Computed notes on an antibody Fv against an IS110 family transposase

The target was an IS110 family transposase from Actinomycetes, possibly one domain of it; transposases are enzymes that move pieces of DNA within genomes. The surface covered by the binder had two unlike halves. One was greasy, built from Leu4 and Leu7 on a helix and Leu59 and Leu84 on loops. The other was a helical stretch from Pro43 to Glu54, where Ala47 and Leu50 sat among the acidic residues Asp44 and Glu54. Between and around them lay more charge: Arg60, Arg76, Asp80 and Glu83.

Target sequence: MSMLAELVEVVIGVGTHKHTHTAAVLDARTGAVQDRATVDADPDGYAQLLSLAERRSGLRAWAIEGTGGYGAGLARHLADAGELVVELDRPRRPARRSP

The binder was an antibody Fv, a VH and VL pair, with each chain numbered sequentially from its first residue.

Starting design: VH: EVQLQESGPSLVKPSQTLSLTCSVTGDFIIANRWSWIRKFPGNKLEYMGYIDFFGKTSYHPSLKSRISITRDTSKNQYYLQLNSVTTEDTATYYCASNRGQVWGAGTTVTVSS VL: DIVLTQSPATLSVTPGDSVSLSCRASQSVEKSLHWYQQKSHESPRLLIKYASYRNSGIPSRFSGSGSGTDFTLSINSVETEDFGMYFCQQRYRGTVTFGGGTKLEIK

Predicted structure:
Amino acid sequence: MSMLAELVEVVIGVGTHKHTHTAAVLDARTGAVQDRATVDADPDGYAQLLSLAERRSGLRAWAIEGTGGYGAGLARHLADAGELVVELDRPRRPARRSP
Amino acid sequence: EVQLQESGPSLVKPSQTLSLTCSVTGDFIIANRWSWIRKFPGNKLEYMGYIDFFGKTSYHPSLKSRISITRDTSKNQYYLQLNSVTTEDTATYYCASNRGQVWGAGTTVTVSS
Amino acid sequence: DIVLTQSPATLSVTPGDSVSLSCRASQSVEKSLHWYQQKSHESPRLLIKYASYRNSGIPSRFSGSGSGTDFTLSINSVETEDFGMYFCQQRYRGTVTFGGGTKLEIK
């Protein structure tokens, strides 16, 4: 885990669907949900999510489900906007032990 | 509070390299995308490029052959290097955070013999 | 390149007037259009982001509208501190360009 990950203060988790995206704004240290939104999966919805996220200072990271699927448009839009975007692992990914 | 301050020479001769430093306080240099913007005489603004969280850069196509943006994480600074300057590079140079929330005060650089 | 054309180039008004500044993009930038104010001897100040969202600390007399190619910055009841340059900026798909600016000056 990089030093960058240790500096993240806010995580925005996004569940993606064909027509909508559902976002939760989380405190990175506590996991507490600070805000939620459901937006259309289109440029107006993307702008709405960015405006929501920008209400908070500090380094934020976007954890987006399915960046190769329904989340691809959002992920590209956010990366182009200069946001720190990470992809969530698959929901049922096998657990792994670190050596 | 995040603050940015440009530093460097105010006069550079044609064909030389312009080198500027942006000093950042109140944030870590790796925790943002940092930009260089310049304002020409006549109030025209040009976005020159950025360096991102991972040290990757993106540059304006017209500058790509002569621009370099780098950073030093231990000094919490990032840098502009512009090679082979001409009088057309005379401008006020700003460093800024990616989203334009914070700008430095600007430094005026004149390119003249 | 995405070209942003601002009009008018100069707008002369009396304090208390309400005004609108135009920014037109050569191709759609969706909602990725932002407005800055720059007064003499100052750095640019972000006013409006994503076409219509006021930046923190910006007075409510400033508002923005538009999407795609046609955008407007509106100032209701101009105050003496509002005189200066106004720039639009697009940040669409990894490109960044500025408009040529509108000078708001006292009549």

In the starting model, VH covered the greasy half. Phe53 and Phe54 lay against target Leu4 and Leu84, Ile30 met Met3, Leu4 and Leu7, and Arg99 formed a salt bridge with target Glu83. VL covered the helical stretch, with Tyr50 on Ala47, Leu50 and Glu54, and Lys49 paired with Glu54. All structures and outcomes here were computed, not measured: each effect on binding was inferred from how a structure prediction model rated the interface. Each candidate was compared with the baseline, the best design up to that point.

1. The first candidate carried one mutation, VL Y50R in CDR-L2. Tyr50 had rested on target Ala47, Leu50 and Glu54 and hydrogen bonded to Glu54. The result was a large predicted loss, and the baseline stayed as it was. The model no longer settled on a placement for the complex, so there were no new contacts to read. Arginine could in principle have paired with Glu54, so the loss suggests that the aromatic ring over Ala47 and Leu50 was worth more than an added charge.

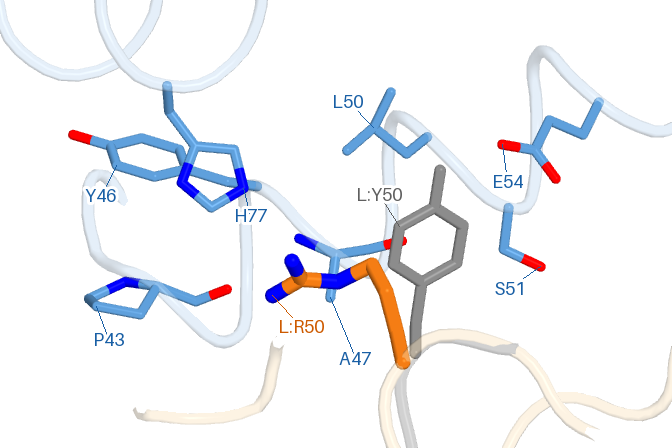
Close-up of VL Y50R laid onto the earlier design's pose, with the old side chain in gray, the new one in orange and target residues, including Ala47, Leu50 and Glu54, in blue. Here and below, any dashes link polar atoms that lie close in one sampled model; a bond that most other predictions lack is treated as absent in the text.

2. The next candidate paired VH F28Y with VL Y50R. VH Phe28, in CDR-H1, had packed against target Leu7; VL Tyr50 had the contacts described above. Together the two mutations were predicted to be very harmful, and the baseline was kept. Again no reliable placement emerged. Y50R had brought a large loss by itself, which probably accounts for much of this one, so the pair says little about a tyrosine at VH 28.

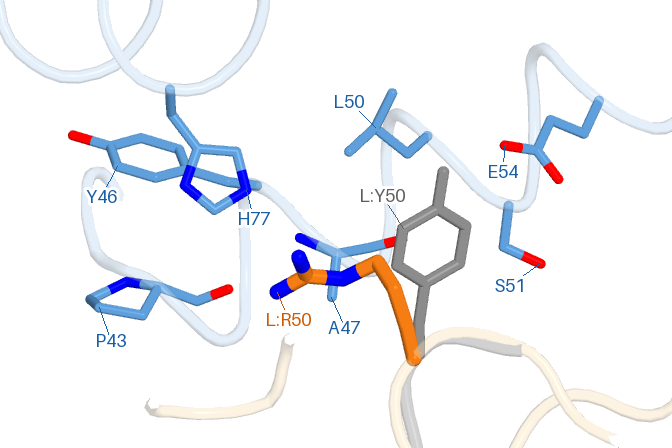
Close-up of VL Y50R from the paired candidate, laid onto the earlier design's pose, with target Ala47, Leu50, Glu54 and His77 among the residues drawn.

3. This candidate changed four positions: VH N98M, VL K31E, VL K49N and VL Y53A. The side chain of VH Asn98 had hydrogen bonded to the backbone of target Ala81. VL Lys31 had packed on Asp44 and Ala47, VL Lys49 had held a salt bridge with Glu54, and VL Tyr53 had touched Ser51. A large loss was predicted and the baseline did not change. The modelled complex lacked a dependable arrangement. One plausible cost was charge, since K31E set an acid near target Asp44 and K49N removed the partner of Glu54, but the four effects cannot be separated.

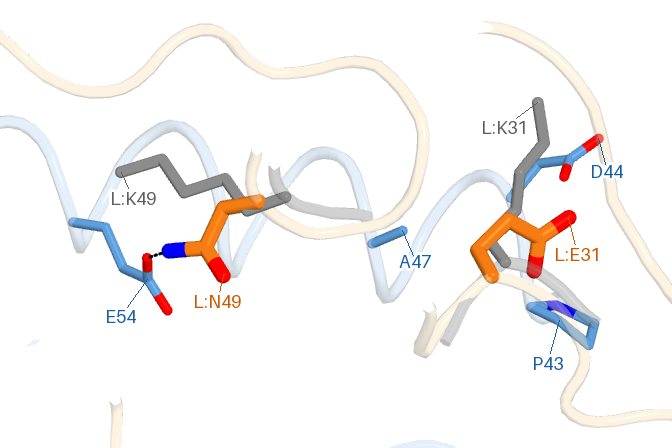
Close-up of VL K31E and VL K49N, with target Pro43, Asp44, Ala47 and Glu54.

4. VL Y53W was tested alone. Tyr53, in CDR-L2, had packed only on target Ser51. The mutation is predicted to be harmless, with no real change in either direction, and the baseline was retained. Trp53 reached Ala47 and Leu50 as well as Ser51, but nearby Tyr50 lost its packing and hydrogen bond to Glu54, and Lys49 no longer packed there. The larger ring probably gained greasy contact at its neighbors' expense, leaving the balance about even.

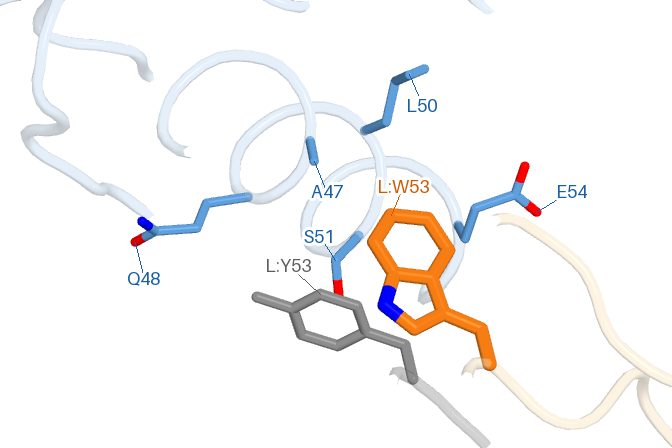
Close-up of VL Y53W, with target Ala47, Gln48, Leu50, Ser51 and Glu54.

5. Two VL mutations came together here, E30M in CDR-L1 and R93N in CDR-L3. Glu30 had packed on target Pro43, while Arg93 had sat close to Arg76, a residue of like charge. The pair was predicted to be neutral, so the baseline carried on unchanged. Met30 still covered Pro43. Asn93 now packed on and hydrogen bonded to Arg76, and its backbone bonded to Asp80; Lys31 also gained a salt bridge with Asp44. Against that, Tyr50 lost its contacts with Glu54 and VH Phe53 left Leu59. Easing the like-charge approach may have helped locally, but with losses elsewhere it brought no overall gain.

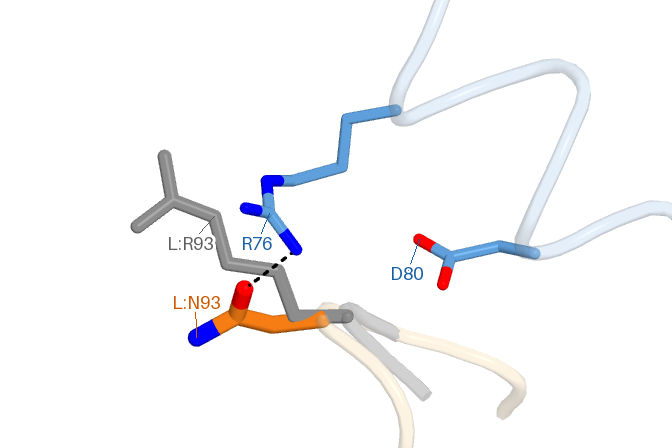
Close-up of VL R93N, with the old binder laid onto the new pose and target Arg76 and Asp80 drawn.

6. VH F53S put a small polar residue in CDR-H2. Phe53 had packed on target Leu4, Leu59 and Leu84. This single mutation is expected to hurt badly, and the baseline stood. Ser53 kept only a faint touch on Leu4, although neighboring VH Phe54 picked up Met1. The likely reason is plain: serine is too small and too polar to fill a space lined by leucines.

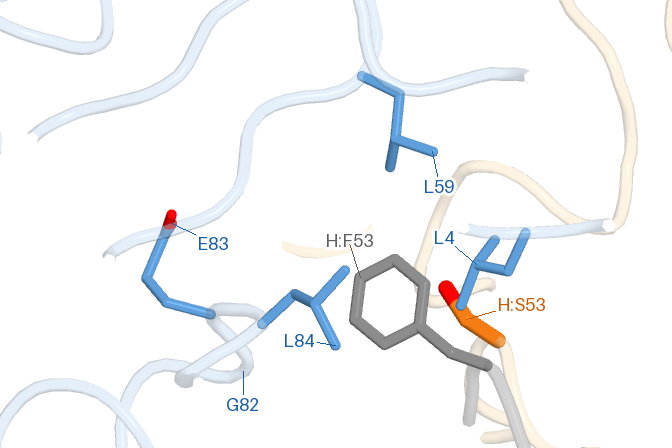
Close-up of VH F53S, with target Leu4, Leu59, Gly82, Glu83 and Leu84.

7. Four mutations were combined: VH F28I, VH F53L, VH R99E and VL Y50F. VH Phe28 had packed on target Leu7, and VH Phe53 on Leu4, Leu59 and Leu84. VH Arg99, in CDR-H3, had packed on Glu54 and formed a salt bridge with Glu83, with Arg60 close by. VL Tyr50 had bonded to Glu54 and packed on Ala47 and Leu50. The outcome was a large predicted loss, leaving the baseline in place, and the model gave no trustworthy position for the binder. R99E would have turned an attraction to Glu83 into a repulsion, a likely contributor, though the group cannot show how much each mutation cost.

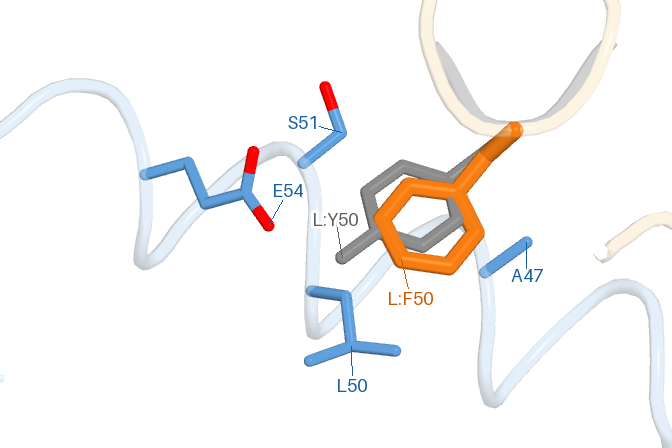
Close-up of VL Y50F laid onto the earlier design's pose, with target Ala47, Leu50, Ser51 and Glu54.

8. Another group of four followed: VH I30F, VH F53Y, VL Y53K and VL R93Y. VH Ile30 had packed on target Met3, Leu4 and Leu7, and VH Phe53 on Leu4, Leu59 and Leu84. VL Tyr53 had touched Ser51, and VL Arg93 had lain near Arg76. Together they were predicted to be strongly harmful, and the baseline was not replaced. The interface could not be modelled with confidence. F53Y kept the ring but brought a polar hydroxyl toward the leucines, which may have been one cost among several; the grouping leaves that open.

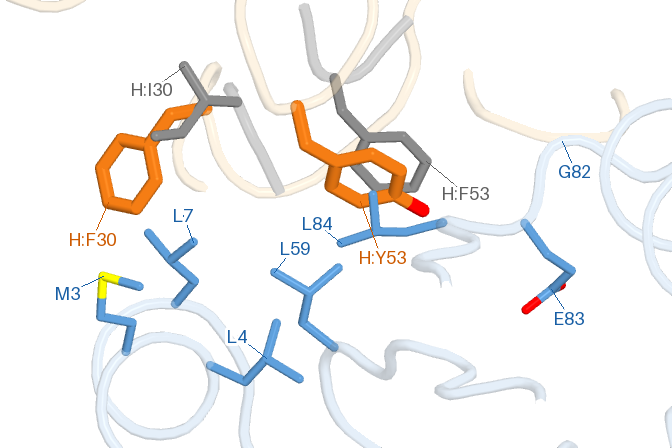
Close-up of VH F53Y and VH I30F, with target Met3, Leu4, Leu7, Leu59, Gly82, Glu83 and Leu84.

9. VL G94Q replaced the smallest residue with a longer polar one in CDR-L3. Gly94 had made only slight contact with target Asp80. The predicted effect was nil, and the baseline remained. The backbone of Gln94 now hydrogen bonded to Asp80, and VL Lys31 formed a salt bridge with Asp44. Because the new bond came from the backbone, the glutamine side chain itself seems to have added little.

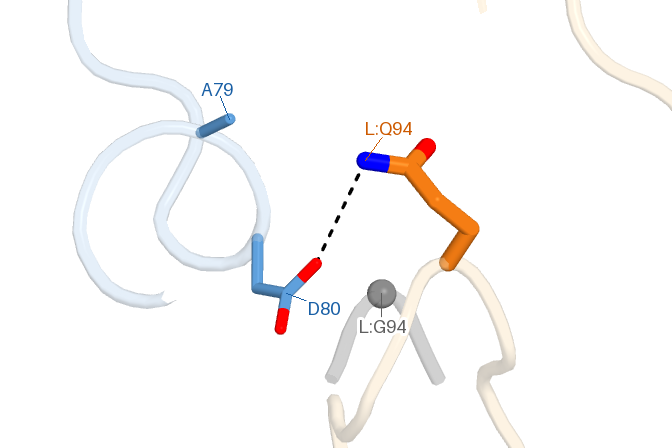
Close-up of VL G94Q, with target Ala79 and Asp80.

10. This candidate joined VH N98H, VH R99S, VL K49R and VL Y50L. VH Asn98 had bonded through its side chain to the backbone of target Ala81, and VH Arg99 had paired with Glu83. VL Lys49 had paired with Glu54, which VL Tyr50 also contacted while covering Ala47 and Leu50. A large predicted loss followed and the baseline was unaltered, with no believable docking to examine. K49R preserved the positive charge, whereas R99S removed one facing Glu83 and Y50L removed a ring. Those two losses may have mattered more, but this candidate alone cannot prove it.

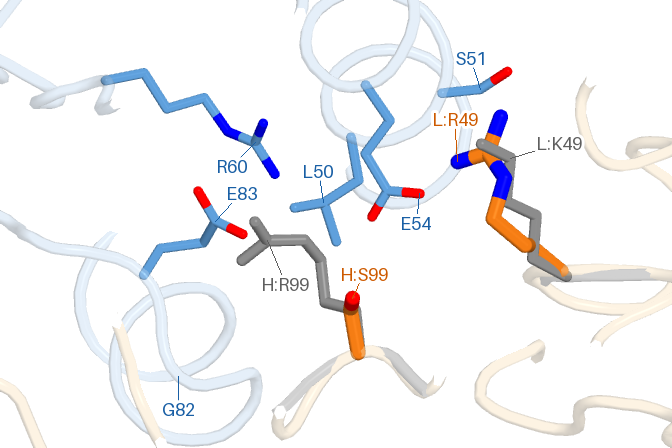
Close-up of VH R99S and VL K49R laid onto the earlier design's pose, with target Leu50, Ser51, Glu54, Arg60, Gly82 and Glu83.

11. VL S32R was tried alone in CDR-L1. Ser32 had made only passing contact with target His77. The mutation was a predicted loss, clear but not among the largest, so the baseline was kept. Oddly, the model showed more contact than before: Arg32 hydrogen bonded to His77 and formed a salt bridge with Asp80, and the backbones of VL Arg93 and Gly94 also bonded to Asp80. These contacts do not explain the loss. A long charged chain may carry costs that a contact list does not show.

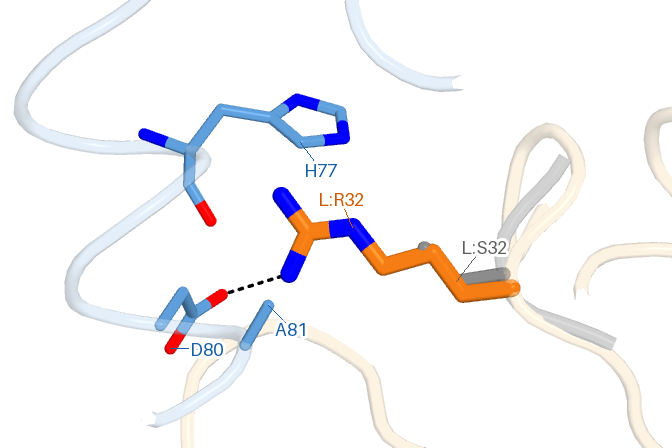
Close-up of VL S32R, with target His77, Asp80 and Ala81.

12. VH F53V was combined with VL S32R, VL Y50L and VL Y53F. VH Phe53 had packed on target Leu4, Leu59 and Leu84. VL Ser32 had barely met His77, VL Tyr50 had covered Ala47 and Leu50 and bonded to Glu54, and VL Tyr53 had packed on Ser51. The group is expected to hurt greatly, and the baseline did not move. No firm pose was found. S32R had already been harmful alone, and valine fills much less space than phenylalanine, so both may have contributed; Y53F cannot be judged from this group.

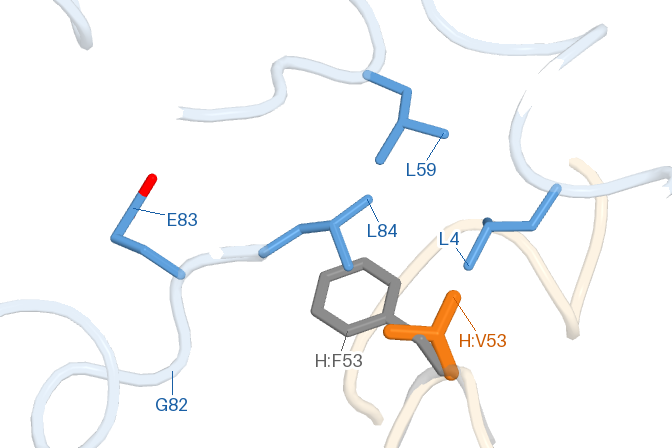
Close-up of VH F53V laid onto the earlier design's pose, with target Leu4, Leu59, Gly82, Glu83 and Leu84.

13. Two mutations, VH N98E and VL Y53R, were made together. The side chain of VH Asn98 had hydrogen bonded to the backbone of target Ala81, and VL Tyr53 had packed on Ser51. The pair was a predicted gain and became the new baseline. VL Arg53 packed on Ala47 and hydrogen bonded to Ser51, while VH Glu98 only grazed Ala81 and Gly82. Elsewhere, VL Lys31 gained a salt bridge with Asp44 and VL Tyr50 reached His77, but VH Arg99 exchanged its salt bridge with Glu83 for simple packing. The longer reach of Arg53 is a reasonable source of the gain, though N98E was never tested apart from it.

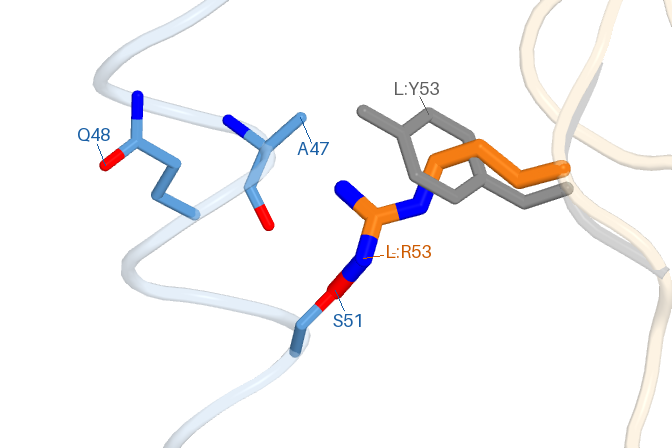
Close-up of VL Y53R, with the old binder laid onto the new pose and target Ala47, Gln48 and Ser51 drawn.

14. On the new baseline, VH F53K was joined with VL E30K. VH Phe53 now packed on target Leu4, Glu83 and Leu84, and VL Glu30 lightly touched Pro43. This was a large predicted loss, so the baseline from the previous candidate was held. The modelled arrangement fell apart as a reliable pose. Lysine could have approached Glu83, but it would also have placed a charge against leucines, a likely cost. The share belonging to E30K is unknown.

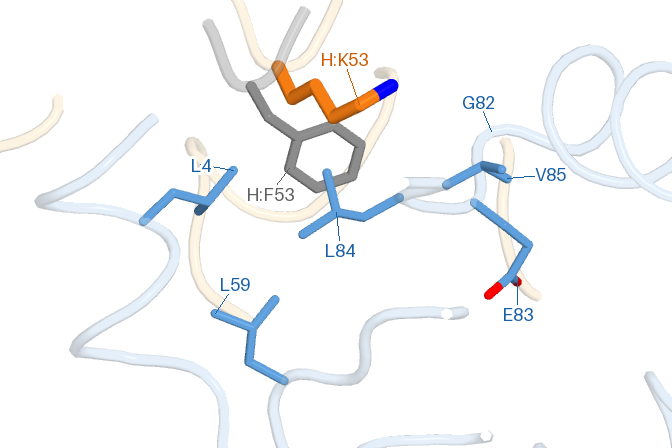
Close-up of VH F53K, with target Leu4, Leu59, Gly82, Glu83, Leu84 and Val85.

15. VH R33Y and VH F53Q were introduced as a pair. Arg33, in CDR-H1, had used its side chain to hydrogen bond to the backbone of target Ala79, while Phe53 had packed on Leu4, Glu83 and Leu84. The prediction was again strongly unfavorable, and the baseline persisted. No secure contacts could be assigned. Glutamine is polar where phenylalanine had met leucines, which probably hurt; losing Arg33 may have added to it, but the pair does not separate them.

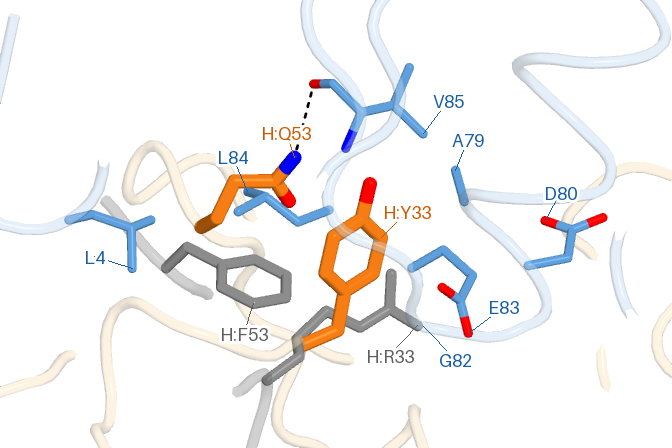
Close-up of VH F53Q and VH R33Y, with target Leu4, Ala79, Asp80, Gly82, Glu83, Leu84 and Val85.

16. VL K31I exchanged a charged residue in CDR-L1 for a greasy one. Lys31 had held a salt bridge with target Asp44. The mutation is expected to help, and this candidate became the baseline. Ile31 packed on Pro43 instead of pairing with Asp44. The likely reason is that a greasy side chain suits the proline well enough to outweigh an exposed salt bridge; as a single mutation, the gain can be assigned to this position.

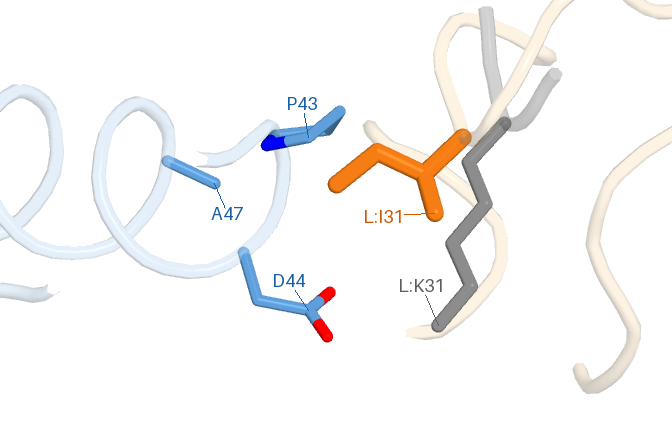
Close-up of VL K31I, with target Pro43, Asp44 and Ala47.

17. Four mutations lay at or behind the edge of the contact surface: VH N32H in CDR-H1, VH Q101M in CDR-H3, VL V29I in CDR-L1 and VL V96T in CDR-L3. VH Asn32 had only brushed target Gly82, and the other three had no steady contact with the target. The group was predicted to be helpful and was carried forward as the baseline. None of the four new residues held a steady contact either. Instead, VH Asp27 packed on Ser57 and hydrogen bonded through its side chain to the backbone of Gly58, and VH Ile30 packed on Leu7, while VH Phe28 left Leu7 and VH Phe53 left Leu4. The effect may be indirect, through small shifts in the loops, but the contacts do not show which mutation mattered.

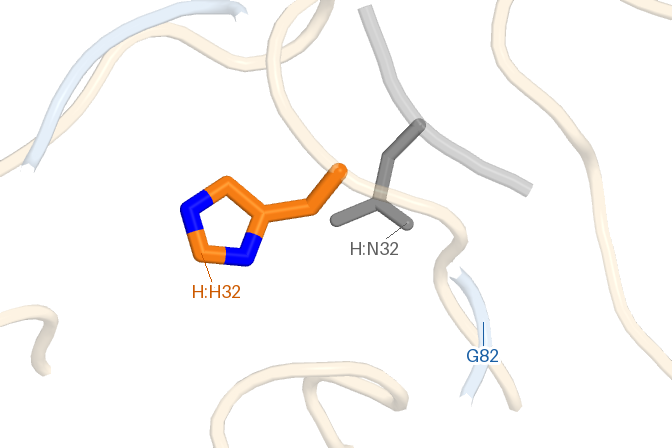
Close-up of VH N32H, with target Gly82.

18. VH A31L enlarged a small residue in CDR-H1. Ala31 had packed on target Gly58 and Leu59. The change was a large predicted loss, and the baseline was left alone. Leu31 touched Leu7 and Leu59, and the side chain of VL Arg91 gained hydrogen bonds to the backbones of Asp80 and Ala81. However, VH Asp27 lost its contacts with Ser57 and Gly58, and VH Arg99 lost its hydrogen bond to the backbone of Arg56. Leucine was probably too bulky for this close spot and disturbed the neighboring contacts.

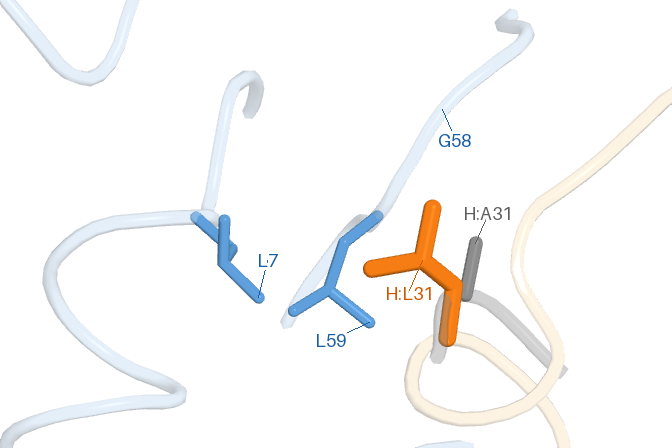
Close-up of VH A31L, with target Leu7, Gly58 and Leu59.

The overall best was the candidate from entry 17, which combined VH N98E, N32H and Q101M with VL Y53R, K31I, V29I and V96T. Compared with the starting design, it showed a large predicted gain, with a confidently modelled interface.

Final design: VH: EVQLQESGPSLVKPSQTLSLTCSVTGDFIIAHRWSWIRKFPGNKLEYMGYIDFFGKTSYHPSLKSRISITRDTSKNQYYLQLNSVTTEDTATYYCASERGMVWGAGTTVTVSS VL: DIVLTQSPATLSVTPGDSVSLSCRASQSIEISLHWYQQKSHESPRLLIKYASRRNSGIPSRFSGSGSGTDFTLSINSVETEDFGMYFCQQRYRGTTTFGGGTKLEIK

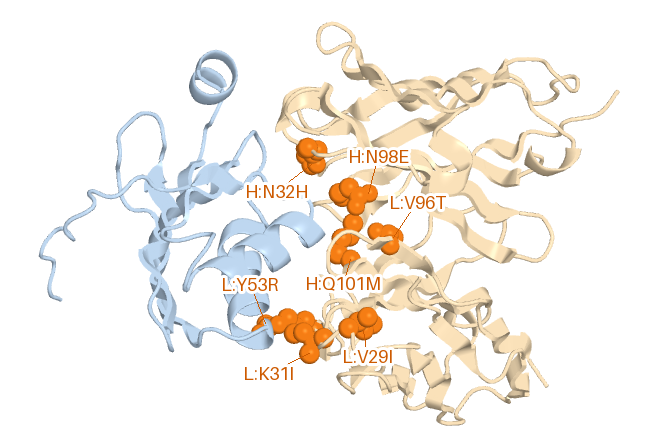
The whole final complex, with the target in pale blue, the binder in pale orange and the side chains that differ from the start as orange spheres.

Taken together, the predictions favor a binder that fits this target's greasy patches closely and places charge sparingly. VH 53 should stay phenylalanine, beside target Leu59 and Leu84: serine alone brought a large predicted loss, and every group containing leucine, tyrosine, valine, lysine or glutamine there also failed. VL 50 favors tyrosine over Ala47 and Leu50. Arginine alone was very harmful, while phenylalanine and leucine appeared only in failed groups, so their own costs remain uncertain.

At VL 31, isoleucine against Pro43 was favored over lysine, showing that a salt bridge is not always worth keeping. At VL 53, a long side chain reaching Ala47 seems suitable: tryptophan was neutral, and arginine was part of a gain shared with VH N98E. VH 31 calls for a small residue such as alanine, and VL 32 for serine rather than arginine, even though arginine made more contacts. VL 94 tolerated glutamine without benefit.

The evidence is weaker for VH Arg33, VH Arg99 and VL Lys49, because their replacements came only in failed groups. Keeping them is the cautious choice, since they bond to the target's backbone or, for Lys49, pair with Glu54. What the predictions advise against is polar or undersized residues at VH 53, extra bulk at VH 31, and trusting a longer list of contacts as proof of a better interface.